Scientist: The surface this nanobody covers on RusA, a crossover junction endodeoxyribonuclease, is a helical face and the loops beside it, with a mix of hydrophobic, polar and charged side chains.

The target sequence is: MIKLVIPGRPISKSNFKLHNVNGQAWMPAKGKYSKYLAYENMIAGYVNQQYQGEQIEENLITVMKLYFPNKKMGDLHNYPKSICDGLEKSGIIKNDKQLKPVMLFDFIDKENPRVEIELYPASEYAIEYNIVKK

The starting nanobody is: EVQLVESGGGLVQPGGSLTLSCAASGFTFDIFLMAWYRQAPGKKRELVAGITSKGDINYMDSVKGRFTISRDNAKNSVYLQMNSLRAEDTAVYYCAASARRYSTSPDEVDYWGQGTLVTVSS

Modelled complex:
Amino acid sequence: MIKLVIPGRPISKSNFKLHNVNGQAWMPAKGKYSKYLAYENMIAGYVNQQYQGEQIEENLITVMKLYFPNKKMGDLHNYPKSICDGLEKSGIIKNDKQLKPVMLFDFIDKENPRVEIELYPASEYAIEYNIVKK
Amino acid sequence: EVQLVESGGGLVQPGGSLTLSCAASGFTFDIFLMAWYRQAPGKKRELVAGITSKGDINYMDSVKGRFTISRDNAKNSVYLQMNSLRAEDTAVYYCAASARRYSTSPDEVDYWGQGTLVTVSS
Repeated sequence: MIKLVIPGRPISKSNFKLHNVNGQAWMPAKGKYSKYLAYENMIAGYVNQQYQGEQIEENLITVMKLYFPNKKMGDLHNYPKSICDGLEKSGIIKNDKQLKPVMLFDFIDKENPRVEIELYPASEYAIEYNIVKK
Repeated sequence: EVQLVESGGGLVQPGGSLTLSCAASGFTFDIFLMAWYRQAPGKKRELVAGITSKGDINYMDSVKGRFTISRDNAKNSVYLQMNSLRAEDTAVYYCAASARRYSTSPDEVDYWGQGTLVTVSS
């Protein structure tokens, strides 16, 4: 089992939108796209600082825990893409198709926004889950 | 904005020494692999030395024992001490940063400096 911690507010690719400039024609926000690429690089850098082993070629049961500083966030399902891209870029995995299943959880932590990632080799681990009625 | 700014290049005689410096800004320096590449006229850009975020160092064979790479995370800087310089060391030297584990290919570099010329003349 591998645990990785990426400091900072989680960022999603869905933040690229056309914007209104003085009520005129729309254009993509190039700055946001550059920040997404920079975020992907930052994820890869933190992964490589925390994982020194060989590239994992088997499938990984993947847990993603997203800690936001407040409730002002986009659609939750848009966040895993940046994390998967960063893991692939780091070289810890060959292809993000290895990440299956992916479990996604969100939390609020005003003092320490971050992403926590847990990777479990599918050769060593299986998943069981229960959903209980309140 | 990401910037890598090299300095310390110049003209030097064979057997001489130079220290190259690279000042980085606009990214989280201490988590990146930092490297020096060089490109001589008519040749492809090649890795000279690399230093990981954990301090692991790699050199190309022809510079081992003559060149020393180091980094100072407090100053967001990487250095290349070049000793016993030879004519074949003449090239433009580039500071590079990569988020990848090991970057031996220029195509895997995320950020480049503008380069500094080192000329070793007989």

With each chain numbered sequentially, rather than by an antibody scheme, how do the two meet?

Colleague: In the binder's CDR1, Ile31 lies against target Met42, Gly45 and Tyr46, and Phe32 against target Asn41. CDR3 reaches the target's Asn41, Asn48, Lys89 and nearby loops. These structures and every change in binding we discuss are computed, not measured. Each variant is compared with the template, the best design so far.

Scientist: What does the replacement T28I do in CDR1?

Colleague: It is predicted to bind better and becomes the template. Thr28 only grazes target Tyr46, whereas Ile28 rests against both Tyr46 and Met42. A larger, nonpolar side chain probably suits this aromatic ring and methionine, extending the hydrophobic contact that binder Ile31 already makes.

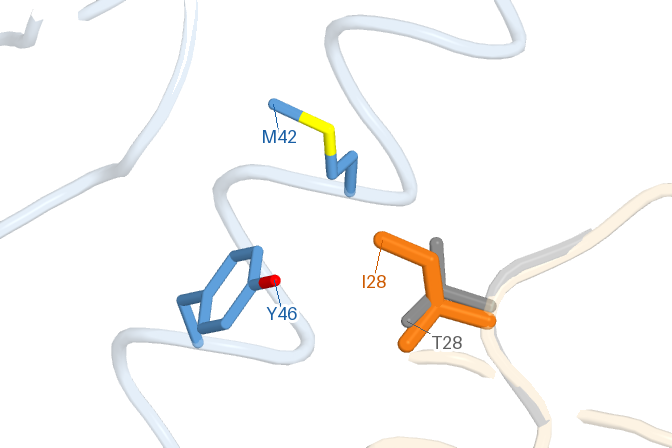
T28I beside target Met42 and Tyr46, with the old side chain gray, the new one orange and target residues blue. Each close-up shows one of several predicted models, with close polar atoms joined by dashes; the discussion ignores those that don't recur across predictions.

Scientist: And S103A, in CDR3?

Colleague: Computed binding goes up, so Ala103 is carried forward. Neither serine nor alanine keeps a steady contact with the target. Binder Arg100 now lies close to the like charge of target Lys89, hardly an obvious benefit, so the contacts don't explain the gain.

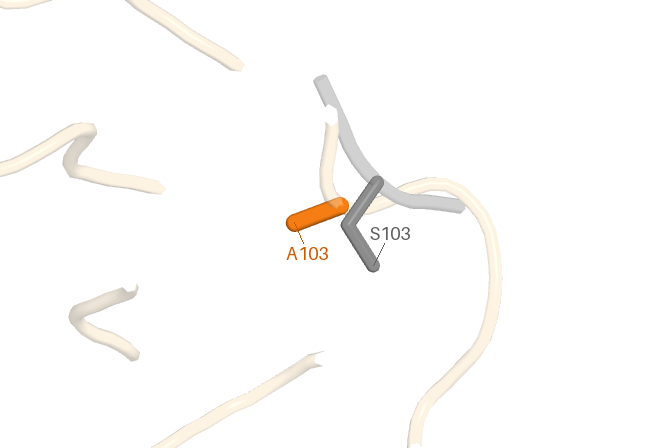
S103A, with no target residue near enough to be drawn.

Scientist: How does I31F fare in CDR1?

Colleague: This variant is predicted to bind worse, and Ile31 stays. Phenylalanine still meets target Gly45 and Tyr46, and it reaches Gln49, but it leaves Met42. Binder Ile28 also comes away from target Met42 and Tyr46, and binder Asp30 loses its backbone hydrogen bond to target Gln49. The ring may be too bulky to let its neighbours settle against the helix.

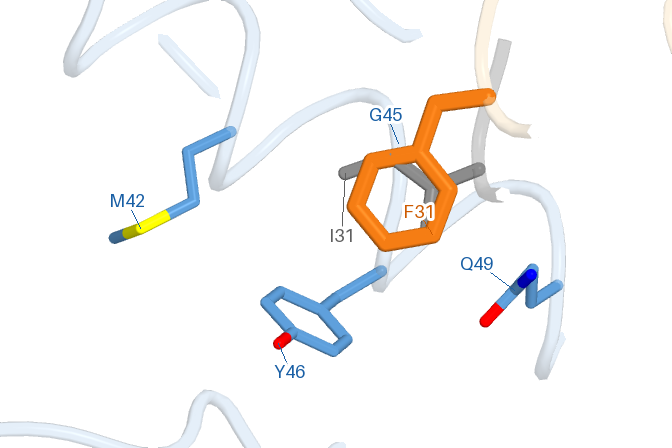
I31F with target Met42, Gly45, Tyr46 and Gln49.

Scientist: What about D30S, next door?

Colleague: Predicted binding is about the same, and the template keeps Asp30. Either residue makes the backbone hydrogen bond to target Gln49, which suggests that this contact doesn't need the negative side chain.

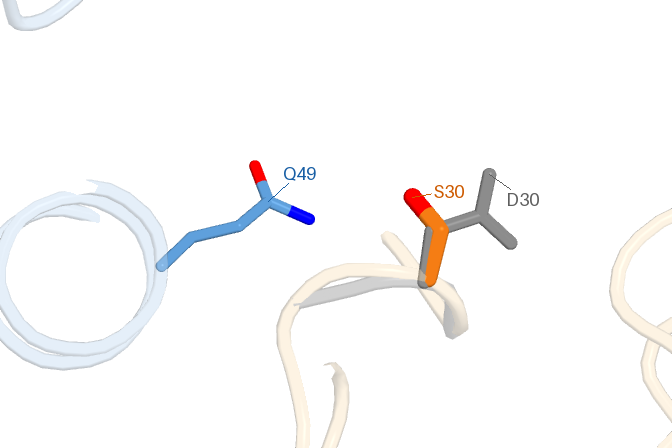
D30S with target Gln49.

Scientist: In CDR2, what comes of K54R?

Colleague: There is no real change in computed binding, so it isn't adopted. Lys54 lies against target Gln49 and Gln52. Arginine retains the Gln52 contact and hydrogen-bonds to the Gln49 backbone, while binder Arg101 loses touch with target Gly91. The gain and loss may offset each other.

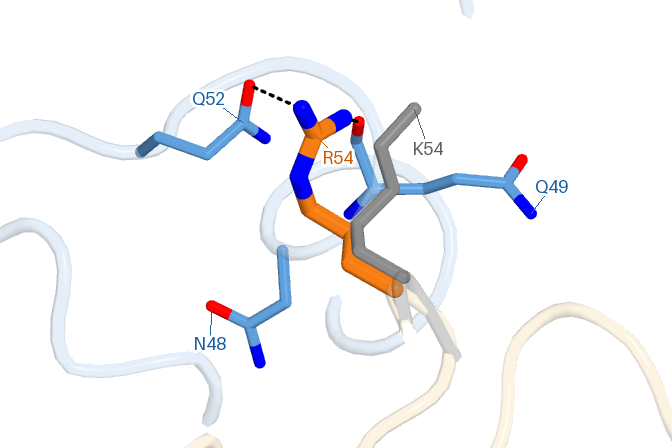
K54R with target Asn48, Gln49 and Gln52.

Scientist: What happens with R101T in CDR3?

Colleague: Computed binding goes down sharply, and the template stands. Arg101 lies along target Asn48 and hydrogen-bonds to it, while also touching target Gly91 and bonding to the backbone of target Gly53. With threonine, the binder can't be placed reliably, so there are no new contacts to describe. Such a short side chain presumably cannot reach from the helix to the loops.

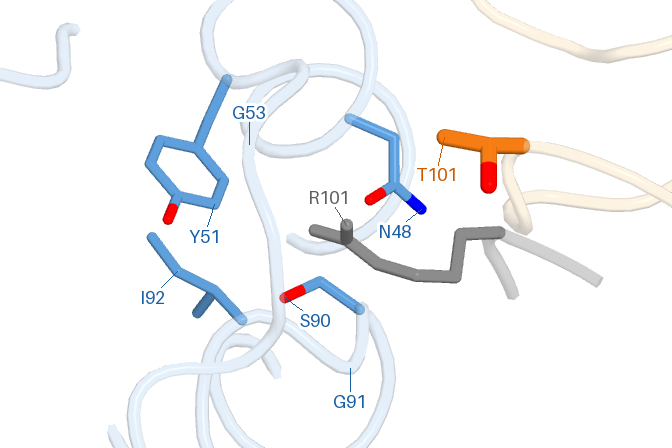
R101T with target Asn48, Tyr51, Gly53, Ser90, Gly91 and Ile92.

Scientist: And D110K, further along CDR3?

Colleague: It is predicted to bind far worse and is set aside. Asp110 forms a salt bridge with target Lys89, and the variant has no dependable modelled position. Reversing the charge would remove that attraction and could set one lysine against another.

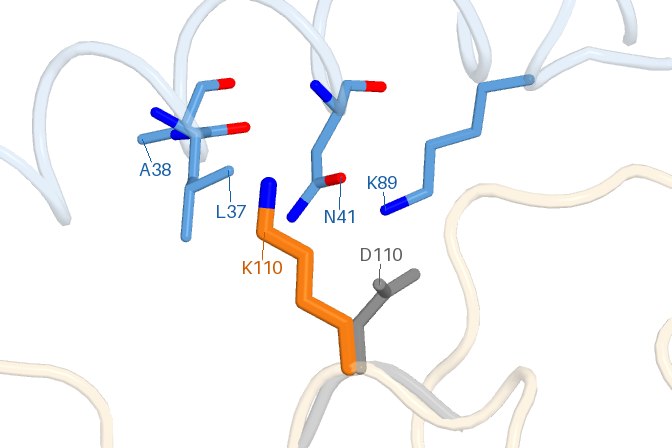
D110K laid onto the template's pose, with target Leu37, Ala38, Asn41 and Lys89.

Scientist: What does D110W do at the same position?

Colleague: Computed binding falls a long way, so Asp110 remains. How this variant sits on the target is also uncertain. Tryptophan is neutral, so repulsion can't account for both results. The likelier shared cause is losing the salt bridge to target Lys89, though bulk may contribute.

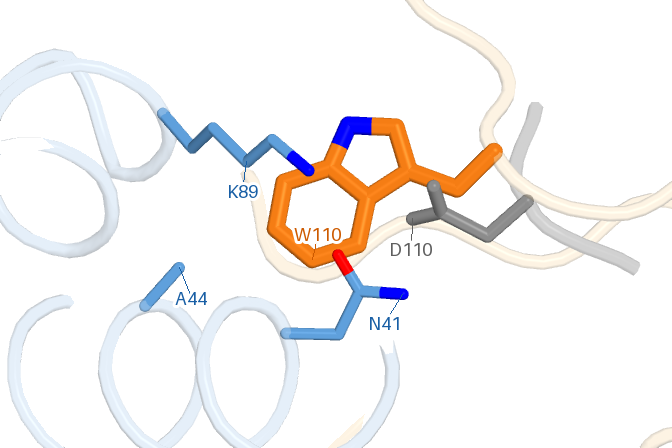
D110W with target Asn41, Ala44 and Lys89.

Scientist: How about R100F, also in CDR3?

Colleague: That variant is predicted to bind much worse, and Arg100 is kept. Arginine leans on target Lys89 despite their shared positive charge. Phenylalanine preserves the contact without the charge, which looks attractive, but binder Asp30 loses its backbone hydrogen bond to target Gln49. That hints at a shift in how the binder sits, though the contacts don't explain so large a drop.

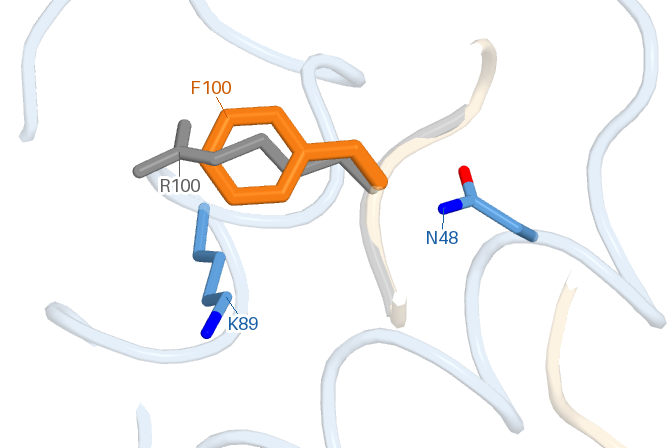
R100F with target Asn48 and Lys89.

Scientist: Back in CDR2, what does K54T give?

Colleague: Computed binding goes up, and Thr54 joins Ile28 and Ala103 in the template. Where lysine touches target Gln49 and Gln52, threonine touches only Gln52, so added contact isn't the reason. Since arginine makes little difference here, perhaps a short, neutral side chain costs less to hold at the interface than a long, flexible, positive one.

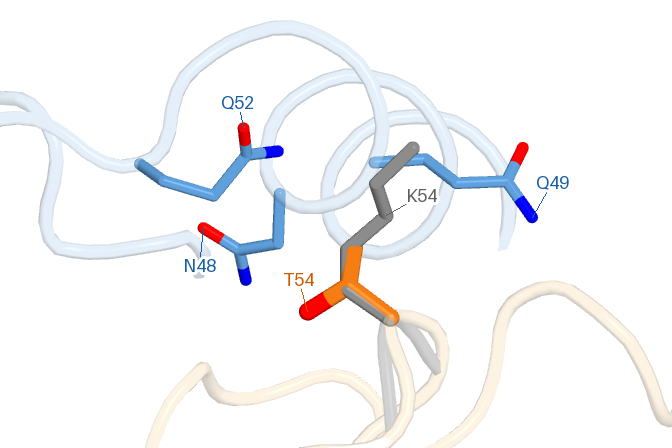
K54T with target Asn48, Gln49 and Gln52.

Scientist: On that template, how does R101K fare?

Colleague: It is predicted to bind worse and isn't kept. Here Arg101 hydrogen-bonds to the target's Asn48 and the backbones of Gly53 and Ser90, and rests against Gly91. Lysine instead lies against Asn48 and bonds to the backbone of target Tyr51, while binder Thr54 parts from target Gln52. Positive charge alone seems insufficient, probably because lysine's amine can't bridge separate acceptors as arginine's broad guanidinium group does.

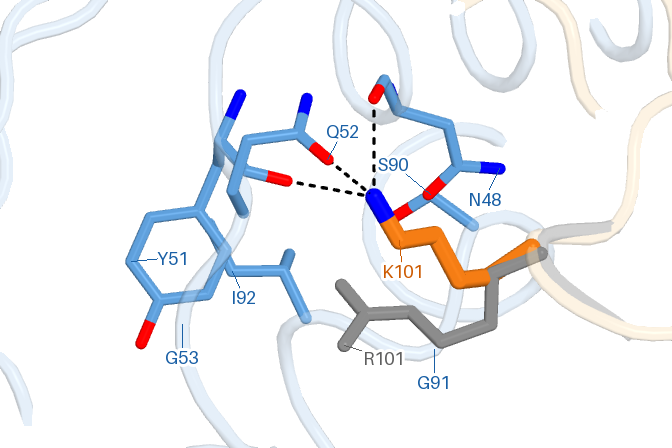
R101K with target Asn48, Tyr51, Gln52, Gly53, Ser90, Gly91 and Ile92.

Scientist: What about I31L?

Colleague: Computed binding goes down, leaving Ile31 in place. Both isomers touch target Met42, Gly45, Tyr46 and Gln49. With leucine, however, binder Ile28 loses target Tyr46, and the charge of binder Arg100 is no longer close to target Lys89. Moving the side chain's branch point may disturb the surrounding fit, even with size and hydrophobicity conserved.

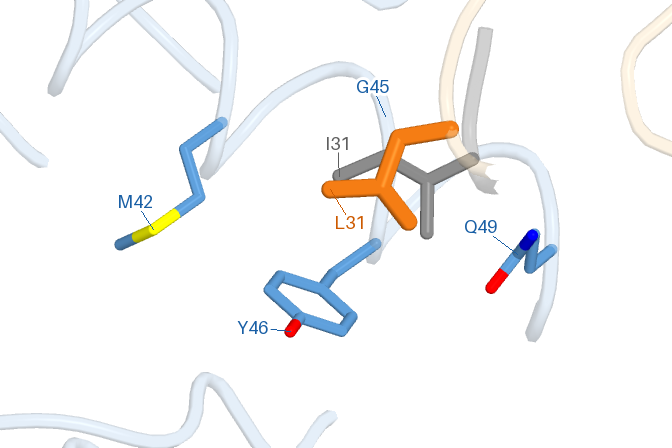
I31L with target Met42, Gly45, Tyr46 and Gln49.

Scientist: And R101T, now that the template carries Thr54?

Colleague: Again it is predicted to bind far worse, with no trustworthy placement, and arginine stays. The CDR2 replacement apparently can't make up for losing Arg101's hydrogen bonds to target Asn48, Gly53 and Ser90.

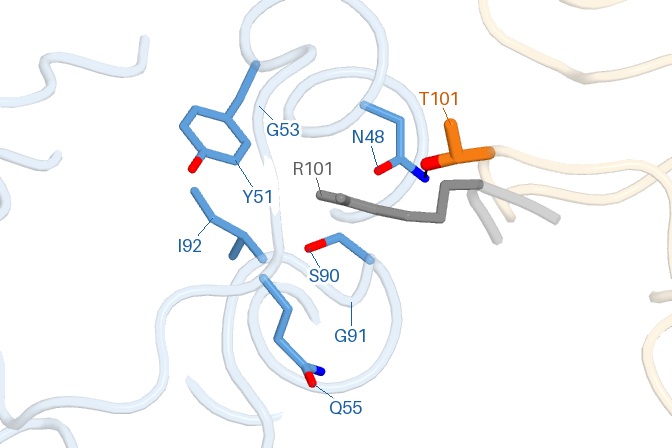
R101T with target Asn48, Tyr51, Gly53, Gln55, Ser90, Gly91 and Ile92.

Scientist: What is the outcome for I31Y?

Colleague: Computed binding drops steeply, so the template is unchanged. Ile31 covers target Gly45, where the lack of a side chain lets the binder approach the helix closely. The tyrosine variant has no reliable arrangement to inspect. Its ring may crowd that spot, and its hydroxyl would be costly to bury without a partner.

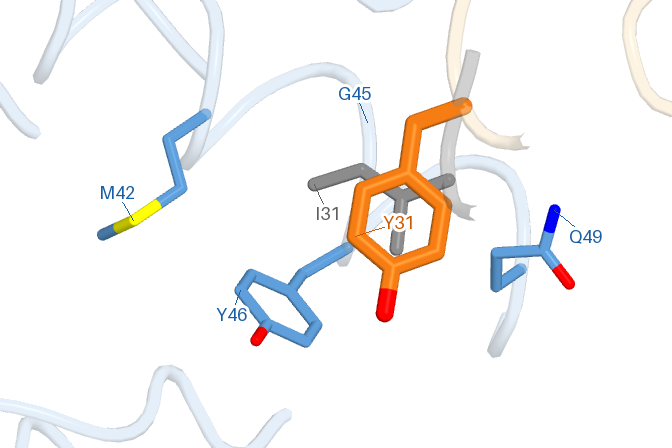
I31Y with target Met42, Gly45, Tyr46 and Gln49.

Scientist: How does S53N do in CDR2?

Colleague: It is predicted to bind far worse, and Ser53 is retained. Serine only brushes target Gln49. Asparagine gains a hydrogen bond to the backbone of target Gly45, but binder Thr54 loses its contact with target Gln52. The larger side chain may displace CDR2 at a cost that the new bond doesn't repay.

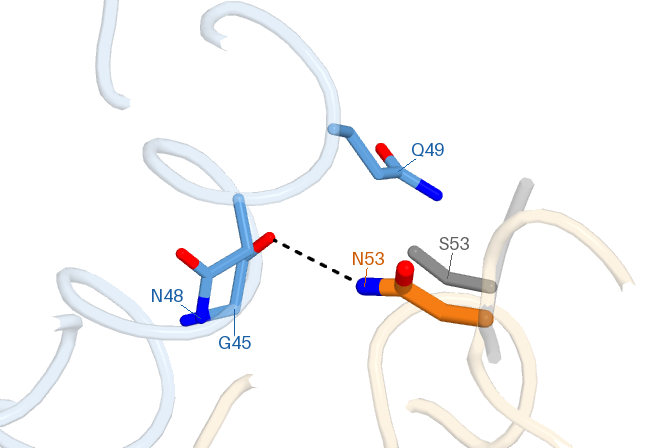
S53N with target Gly45, Asn48 and Gln49.

Scientist: What does R101Y do?

Colleague: Computed binding goes down heavily, and the variant is dropped. Its position on the target is unresolved. Tyrosine is long and can form hydrogen bonds, but a rigid, neutral ring probably can't reproduce arginine's links to target Asn48, Gly53 and Ser90.

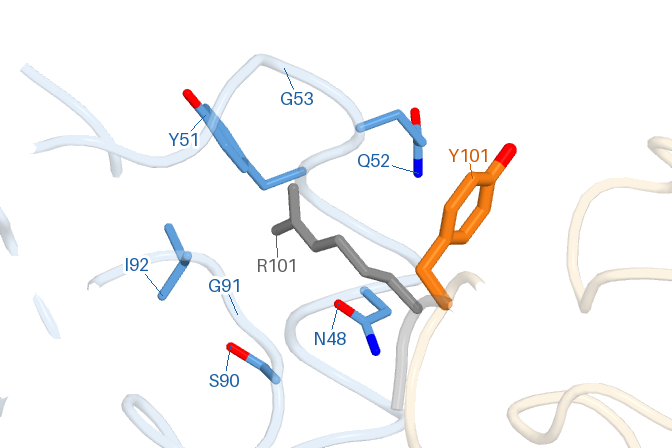
R101Y with target Asn48, Tyr51, Gln52, Gly53, Ser90, Gly91 and Ile92.

Scientist: And D30Q in CDR1?

Colleague: Predicted binding holds roughly level, so Asp30 stays. Glutamine keeps the backbone hydrogen bond to target Gln49, just as serine does. That fits a position where the main chain matters more than the side chain.

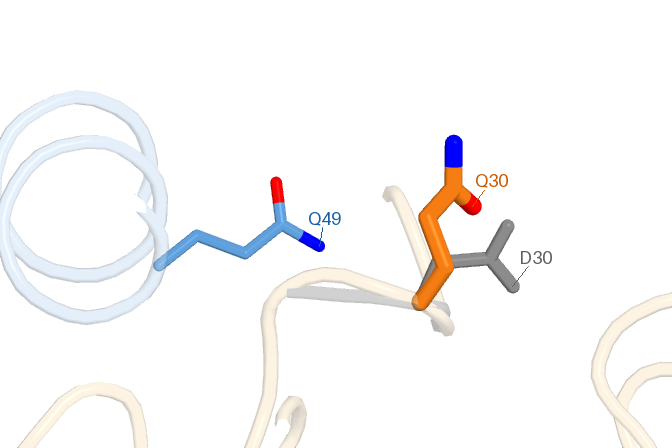
D30Q with target Gln49.

Scientist: What happens with R101F?

Colleague: This variant is predicted to bind much worse, and the template keeps Arg101. No convincing bound arrangement emerges. Phenylalanine's side chain can't donate arginine's hydrogen bonds to target Asn48, Gly53 and Ser90, and hydrophobic bulk seems to be no substitute.

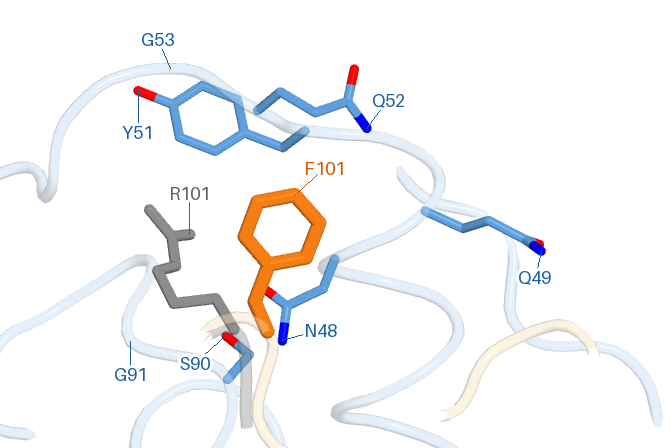
R101F laid onto the template's pose, with target Asn48, Gln49, Tyr51, Gln52, Gly53, Ser90 and Gly91.

Scientist: Which design comes out best overall?

Colleague: The one carrying T28I/K54T/S103A. It is predicted to bind far better than the starting nanobody, with moderate confidence in the modelled interface.

Its sequence is: EVQLVESGGGLVQPGGSLTLSCAASGFIFDIFLMAWYRQAPGKKRELVAGITSTGDINYMDSVKGRFTISRDNAKNSVYLQMNSLRAEDTAVYYCAASARRYATSPDEVDYWGQGTLVTVSS

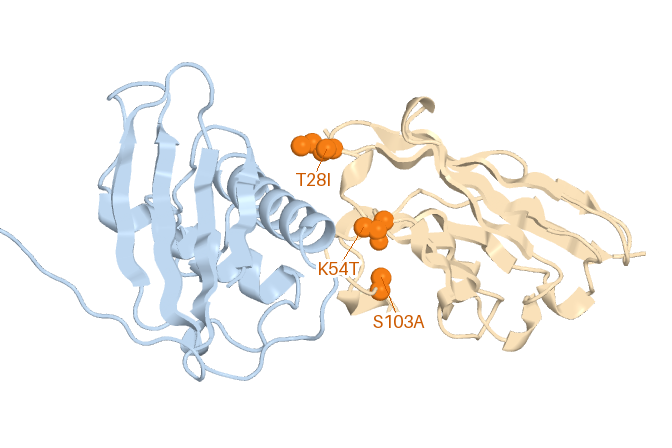
The whole final complex, with the target pale blue, the binder pale orange and the T28I/K54T/S103A side chains as orange spheres.

Scientist: So what does this target want from a binder?

Colleague: The predictions favor hydrophobic CDR1 side chains over target Met42, Gly45 and Tyr46, with isoleucine at binder positions 28 and 31. In CDR3 they favor Arg101 for hydrogen bonds to target Asn48 and nearby backbone, Asp110 for the salt bridge with target Lys89, and Arg100 beside that lysine. Binder Phe32, Ala99 and Tyr111 also meet target Asn41, but no variant tests them.

Small side chains are preferred at binder Ser53, Thr54 and Ala103, for less certain reasons, while position 30 accepts aspartate, serine or glutamine. For computed binding, avoid leucine or aromatic rings at binder position 31, asparagine at 53, phenylalanine at 100, and giving up either Arg101 or the negative charge at 110.